Refining a nanobody against a rubrerythrin domain

The target is a rubrerythrin diiron-binding domain-containing protein from an Elusimicrobiota bacterium, and the sequence used may be just one domain of it.

Target sequence: MELIAMAVVDEIADIRLYEHEAMLFRRKVIGGDRIGAMFERFAEEERAHHEALRGMASIDDLGKVSPGAPPRSDSLRETLRTHVERELRSIRTCEELLRKLTDAKQRLLVKGIMADEKDHLQAALKYLKRLRPF

The binder is a nanobody of 119 residues. Both chains are numbered sequentially, with no antibody numbering scheme.

Starting nanobody: QVQLVESGGGLVQAGGSLRLSCGASGTTLSSSSIGWYRQASGKQRELVASINFQGTPNYADSVKGRFTISRDNAKNTVYLQMNSLKPEDTAVYYCKAVVLRDYRYVYYWGQGTQVTVSS

Predicted complex (target, then binder):
Amino acid sequence: MELIAMAVVDEIADIRLYEHEAMLFRRKVIGGDRIGAMFERFAEEERAHHEALRGMASIDDLGKVSPGAPPRSDSLRETLRTHVERELRSIRTCEELLRKLTDAKQRLLVKGIMADEKDHLQAALKYLKRLRPF
Amino acid sequence: QVQLVESGGGLVQAGGSLRLSCGASGTTLSSSSIGWYRQASGKQRELVASINFQGTPNYADSVKGRFTISRDNAKNTVYLQMNSLKPEDTAVYYCKAVVLRDYRYVYYWGQGTQVTVSS
């Protein structure tokens, strides 16, 4: 119950972080507009996740949580590292939800979210490796 | 400024009906989750019905089959149709809106409307 509301607010924070990442790629990377567009698409997927999870949460639980704002960094590498850590947490949260949920429709939604989060993780790791330190 | 205003309360005999309204100003309810709560004298406020942003209703067991929550987005209003009223339904009824603003969930409460069911 409370776990769903925590996941809802985490999705809000992820939307903001992906939008920030997209902006950093567009500003700092040659050819970064295409990469930025990919992260903007990921932000839209996170919006869909937020709507799906919000529909599962009780009205009372939603107000008991507040999104932790990830620090906004002008470093693209630090921003990607933060995203990798958050995607790993999101995947673990989806696994925990699947252990607790019994409704087939809700389970299908969470499985779909987890698959997307795994794809997002792979993309974030790919670009983190390409932004090797100095 | 966001305001929620309940109306439609009053005195009614057991077995009767009332329709409560929750009108909003300063925000649109179409993207919000709305709940009706009640508080009887000396008791805790309890959720009796809610409707989420997608229009899915939920009801407390004590009111299932008797109460119906609905939303009219054109009027920016949420309704609670209360049928087959019982003396134990006597309470102050409040609406609550949970609104997503600036990436935060914010609560708004109405002032309440009294419902009294006489035997």

The site spans a helical face bearing the target's Val8, Ile12, Arg16 and His50, and a stretch from Arg54 to Pro67 that mixes helix and loop. Initially, the binder's Ser33, Leu47 and Val98 gather around the target's Ile59, and Phe53 in CDR2 lies against Arg54 and Gly55. In CDR3, Tyr103 covers the target's Ile12 and Arg16, while Tyr105 hydrogen-bonds to His50.

All structures and binding outcomes here come from computation, not measurement. Each step changes the best design so far, called the incumbent, and is judged against it.

Step 1 is F53N/V98I/L100M/Y103D, and the computed binding is essentially unaltered. The binder's Asn53 adds hydrogen bonds to the target's Glu51 and Gly55, Ile98 reaches Leu62, and Met100 settles against Ile12 and His50. Asp103 forms a salt bridge with Arg16. These additions bring no net benefit, perhaps because burying polar groups costs them their water. The starting design remains the incumbent.

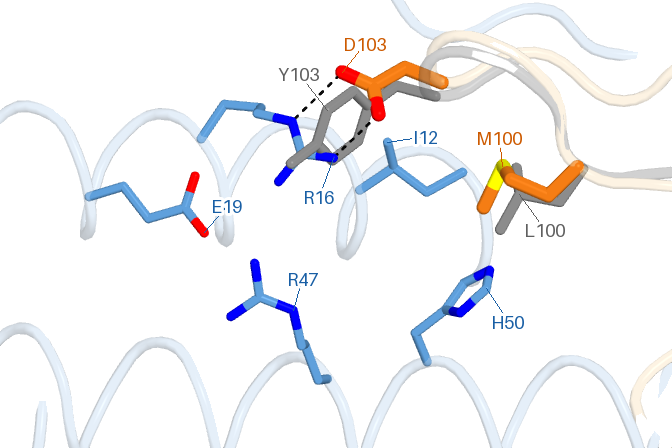
Y103D and L100M near the target's Ile12, Arg16 and His50, with old side chains gray, new ones orange and target residues blue. Throughout, dashed lines are the polar contacts of just the one model drawn; a bond that most other predictions lack is treated as absent in the text.

For the binder carrying S33A in step 2, association is predicted to be strongly favored over the incumbent. This CDR1 position touches the target's Ile59 both before and after. Removing the serine hydroxyl plausibly gives that hydrophobic side chain a more compatible neighbor. The interface also shifts: the binder's Phe53 reaches Leu62 and Tyr107 bonds to the Asp60 backbone, while Ser31 loses its bond to Arg54. Ala33 is carried forward.

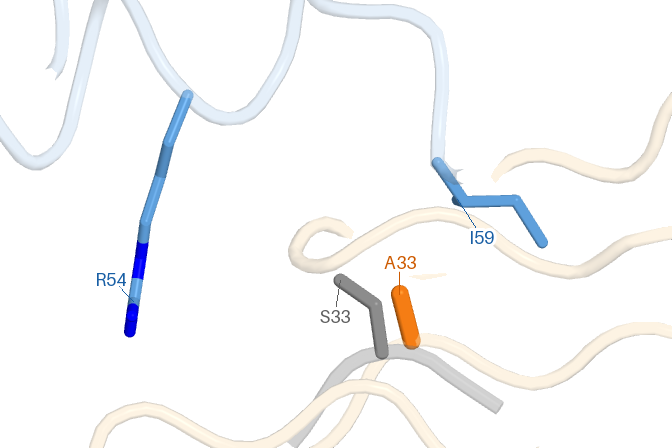
S33A beside the target's Ile59 and Arg54.

Under Y103H in step 3, the modelled affinity hardly moves. The smaller ring stays against the target's Arg16 but no longer reaches Ile12, suggesting that this Ile12 contact is dispensable here. The incumbent keeps Tyr103.

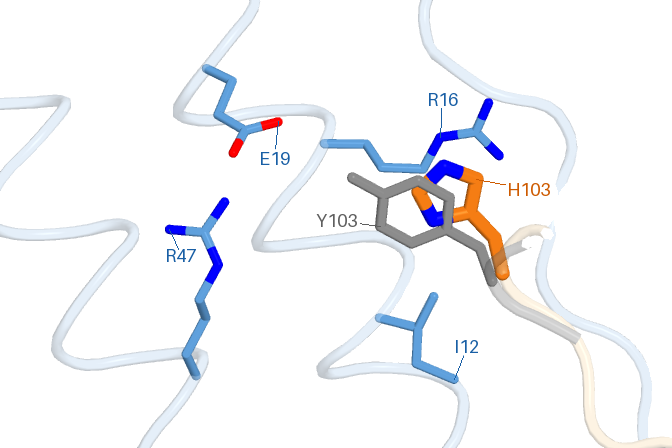
Y103H with the target's Ile12, Arg16, Glu19 and Arg47.

Step 4, F53I/Y105Q/V106Y/Y107S, gives far weaker computed binding, and the variant cannot be placed reliably on the target. It removes three aromatic rings from the interface, including Tyr105, which lies against the target's Val8, Ile12 and Leu62. Losing so much nonpolar surface is a likely cause, though no single change can be blamed. The set is discarded.

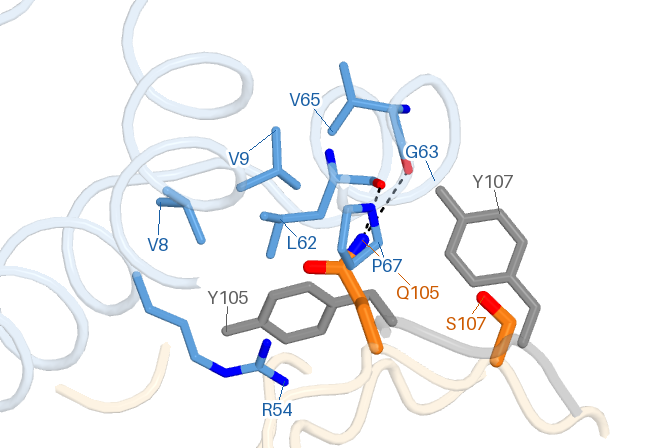
Y105Q and Y107S near the target's Val8, Leu62, Gly63 and Val65.

With F53I/Q54D/V98I/L100F in step 5, the model favors association over the incumbent. The binder's Ile98 firms up a marginal contact with the target's Ile59 and Leu62, and Phe100 does likewise at Ile12 and His50. In CDR2, Ile53 rests on Arg54 and Gly55, and Asp54 makes a backbone-to-backbone hydrogen bond with Gly55, although the binder's Lys96 loses its salt bridge to Asp60. Fuller hydrophobic contact may explain the gain, but the credit belongs to the group. All four changes enter the incumbent.

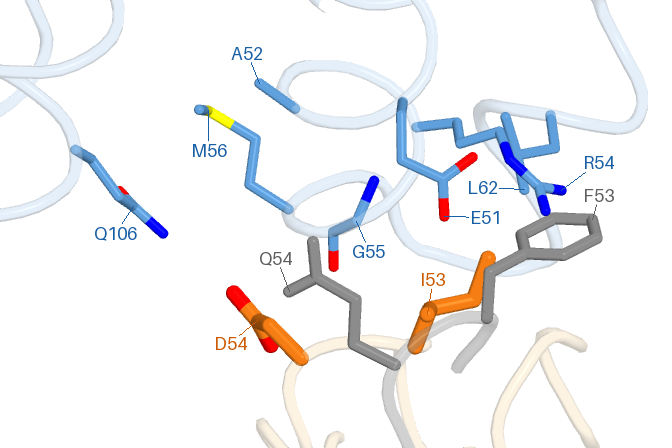
Q54D and F53I beside the target's Arg54, Gly55 and Met56.

Under R104I in step 6, predicted affinity stays level. The binder's Arg104 has no lasting contact, and isoleucine only grazes the target's Pro67, apparently too little to matter. The change is not kept.

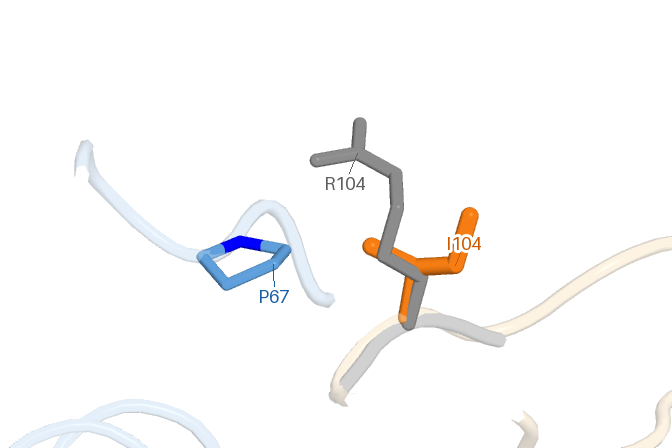
R104I near the target's Pro67.

Step 7 tries Y105M, for which the computed binding is weaker. The incumbent's Tyr105 touches the target's Val8, Arg54, Leu62 and Val65 while hydrogen-bonding to His50. Methionine reaches only Leu62 and Pro67 and cannot replace the hydroxyl's bond. Hydrophobic character alone seems insufficient, so tyrosine stays.

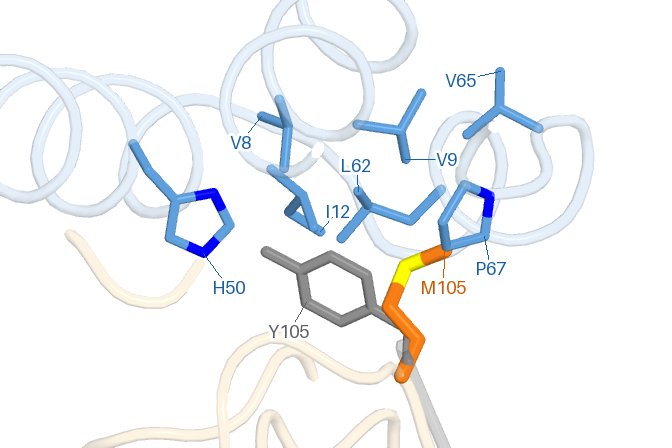
Y105M among the target's Val8, His50, Leu62, Val65 and Pro67.

For the binder carrying Y105K in step 8, predicted association is disfavored relative to the incumbent. Lysine bonds to the backbone of the target's Leu62 and Val65 but gives up the ring's broad contact and the His50 bond. Elsewhere, the binder's Tyr37 loses its hydrogen bond to Asp60. The new bonds apparently fall short of compensating, and the change is dropped.

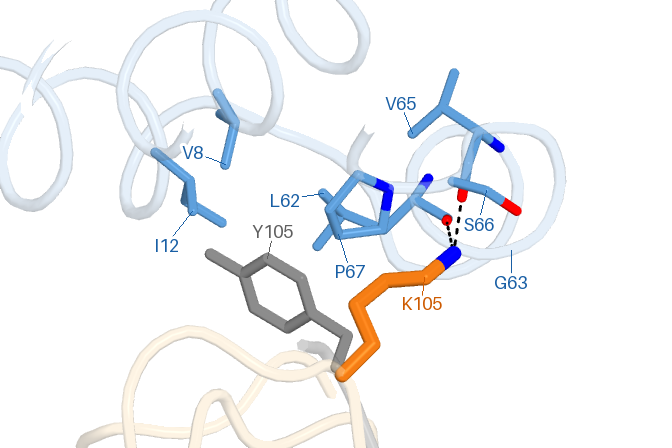
Y105K beside the target's Leu62, Gly63 and Val65.

Under S31K/N52T/D54Q/Y105Q in step 9, the modelled affinity moves downward. The binder's Lys31 loses the backbone bond to the target's Arg54, and Thr52 loses the bond to Met56, although Gln54 gains one to Gln106. Gln105 merely brushes Val8, Val9 and Leu62. Losing the tyrosine may again contribute, but the effects cannot be separated. The incumbent stands.

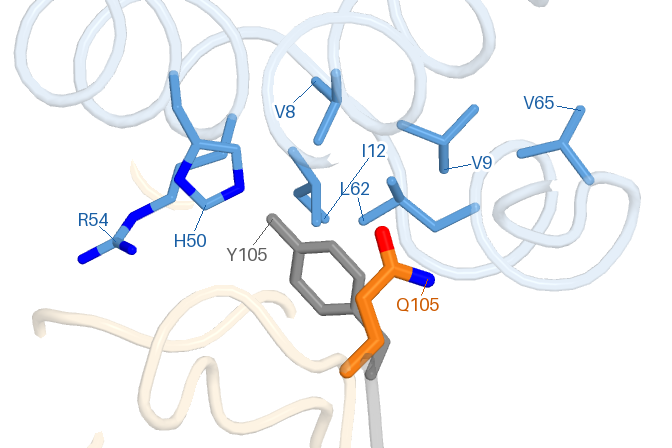
Y105Q with the target's Val8, Val9, His50 and Leu62.

Computed binding for step 10, N52R/I98V/F100Q/Y107L, is much weaker. The binder's Arg52 stays near the target's Met56 and Ala57 but lacks asparagine's backbone hydrogen bond. Gln100 bonds to Arg54 instead of covering Ile12 and His50. Val98 and Leu107 preserve their predecessors' contacts, so positions 52 and 100 are the likelier culprits. None of these changes is kept.

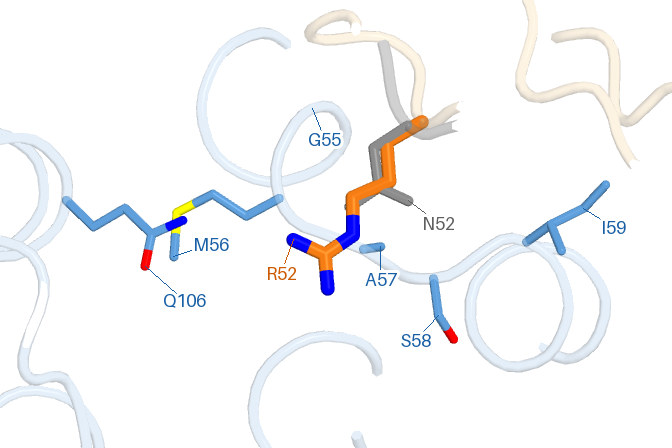
N52R beside the target's Met56, Ala57 and Ser58.

With K96F/F100P/Y103V/Y107L in step 11, association is predicted to be heavily disfavored, and no trustworthy bound arrangement emerges. The changes remove the CDR3 rings that cover the target's Ile12, Arg16 and His50, and proline may also distort the loop. That explanation is tentative, and the variant is set aside.

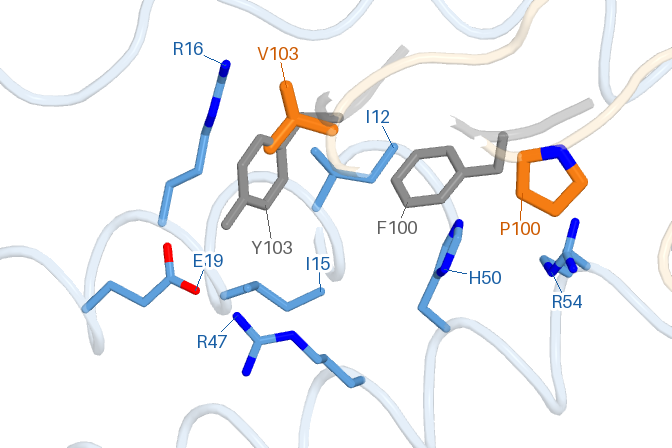
Y103V and F100P laid onto the incumbent's pose, near the target's Ile12, Arg16 and His50.

Under V99T/R104T/Y105R/Y107D in step 12, predicted affinity is about the same. The binder's Thr99 and Thr104 contribute little contact, and Asp107 lets go of the target's Gly63. Arg105 bonds to the Leu62 and Val65 backbone, much as lysine does in step 8. The contacts do not explain why this set fares better, but it shows that Tyr105 can be replaced in some settings. The incumbent is unchanged.

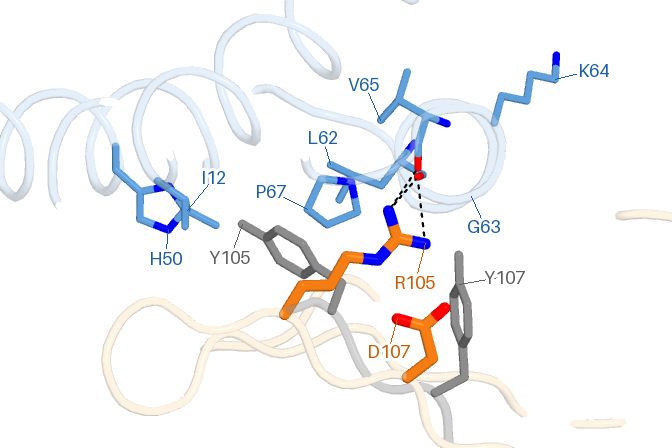
Y105R and Y107D near the target's Leu62, Gly63 and Val65.

Step 13 introduces T28D, with no appreciable difference in computed binding. Neither residue at this CDR1 position holds a contact with the target, so the added charge presumably has nothing to act on. Thr28 stays.

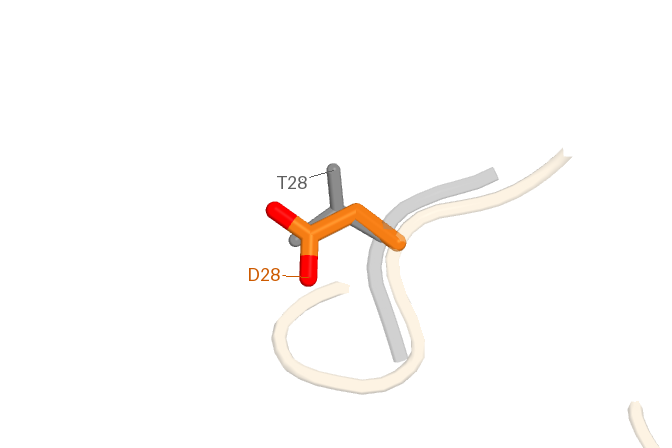
T28D, with no target residue close enough to be drawn.

For the binder carrying N52L/I53W/I98V/Y103E in step 14, modelled association is strongly disfavored. The binder's Leu52 cannot make the side-chain bond to the target's Met56, and as bulky Trp53 reaches Leu62, Asp54 loses its hold on Gly55. Val98 no longer touches Leu62. Glu103 forms a salt bridge with Arg16, but this apparently cannot offset the losses, and the set is rejected.

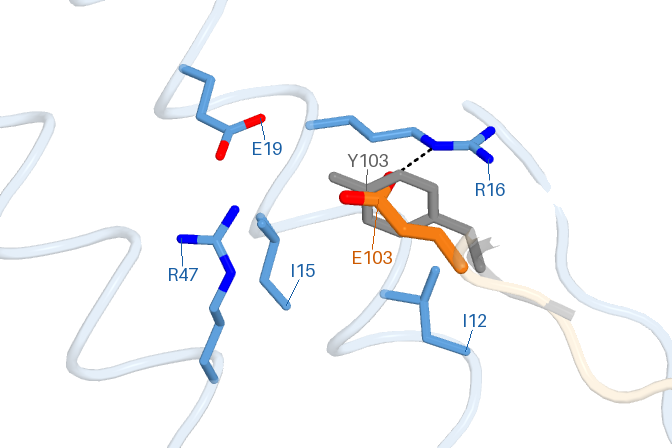
Y103E with the target's Ile12, Arg16, Glu19 and Arg47.

Under Y103R in step 15, predicted affinity falls sharply. The incumbent's Tyr103 lies against the target's Ile12 and Arg16 and hydrogen-bonds to Glu19. Arginine makes a salt bridge with Glu19 but brings its positive charge close to Arg16 and Arg47. Since histidine is tolerated in step 3 despite losing Ile12, repulsion is the likelier explanation. Tyr103 is retained.

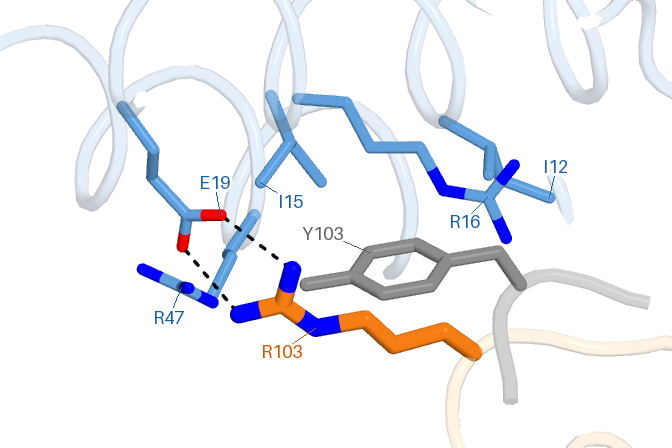
Y103R among the target's Arg16, Glu19 and Arg47.

Step 16 is N52Y/I53T/K96L/F100M, and the computed binding is far weaker, with no dependable placement on the target. The changes replace binder residues that meet the target's Met56, Arg54, Ile59 and Ile12. A large tyrosine at position 52 may crowd the Met56 to Ala57 turn, but the cause is unresolved. The incumbent holds.

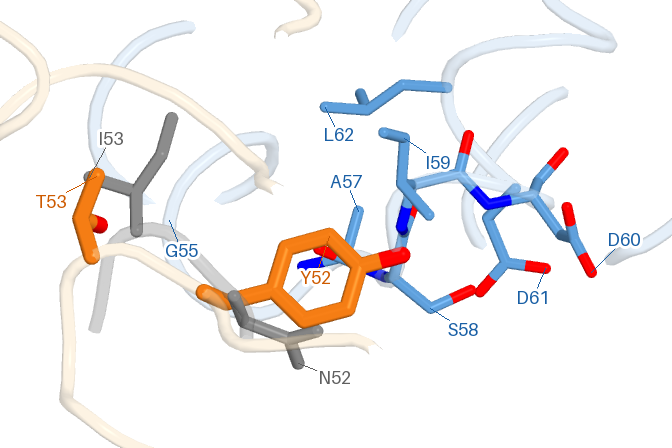
N52Y and I53T laid onto the incumbent's pose, near the target's Gly55, Ala57 and Ile59.

The best design overall comes from step 5 and carries S33A/F53I/Q54D/V98I/L100F. It is predicted to bind far better than the start, with moderate confidence in the modelled interface.

Final nanobody: QVQLVESGGGLVQAGGSLRLSCGASGTTLSSSAIGWYRQASGKQRELVASINIDGTPNYADSVKGRFTISRDNAKNTVYLQMNSLKPEDTAVYYCKAIVFRDYRYVYYWGQGTQVTVSS

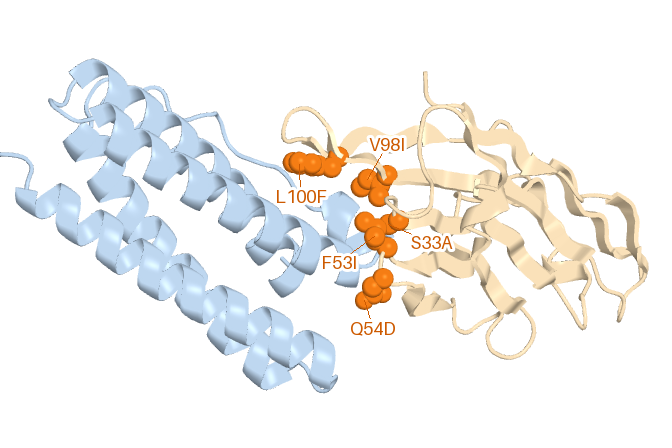
The whole final complex, with the target pale blue, the binder pale orange and side chains that differ from the start as orange spheres.

The predictions favor a binder that covers this target's hydrophobic patches and hydrogen-bonds to the backbone beside them. The clearest preference is for small, nonpolar alanine over serine at binder position 33, against the target's Ile59. Ile98 against Ile59 and Leu62, Phe100 against Ile12 and His50, and Ile53 with Asp54 along Arg54 and Gly55 are favored as a group. The binder's Asn52 appears worth keeping for its bond to the Met56 backbone, since every variant replacing it fares worse, though always alongside other changes.

At binder position 105, the predictions prefer tyrosine, with its broad ring and His50 bond, to methionine or lysine, while arginine is tolerated in one combination. Position 103 accepts tyrosine or histidine, but arginine should be avoided beside the target's Arg16 and Arg47. Stripping several interface rings at once is also disfavored, and the changes tried at peripheral positions 28 and 104 offer no predicted gain.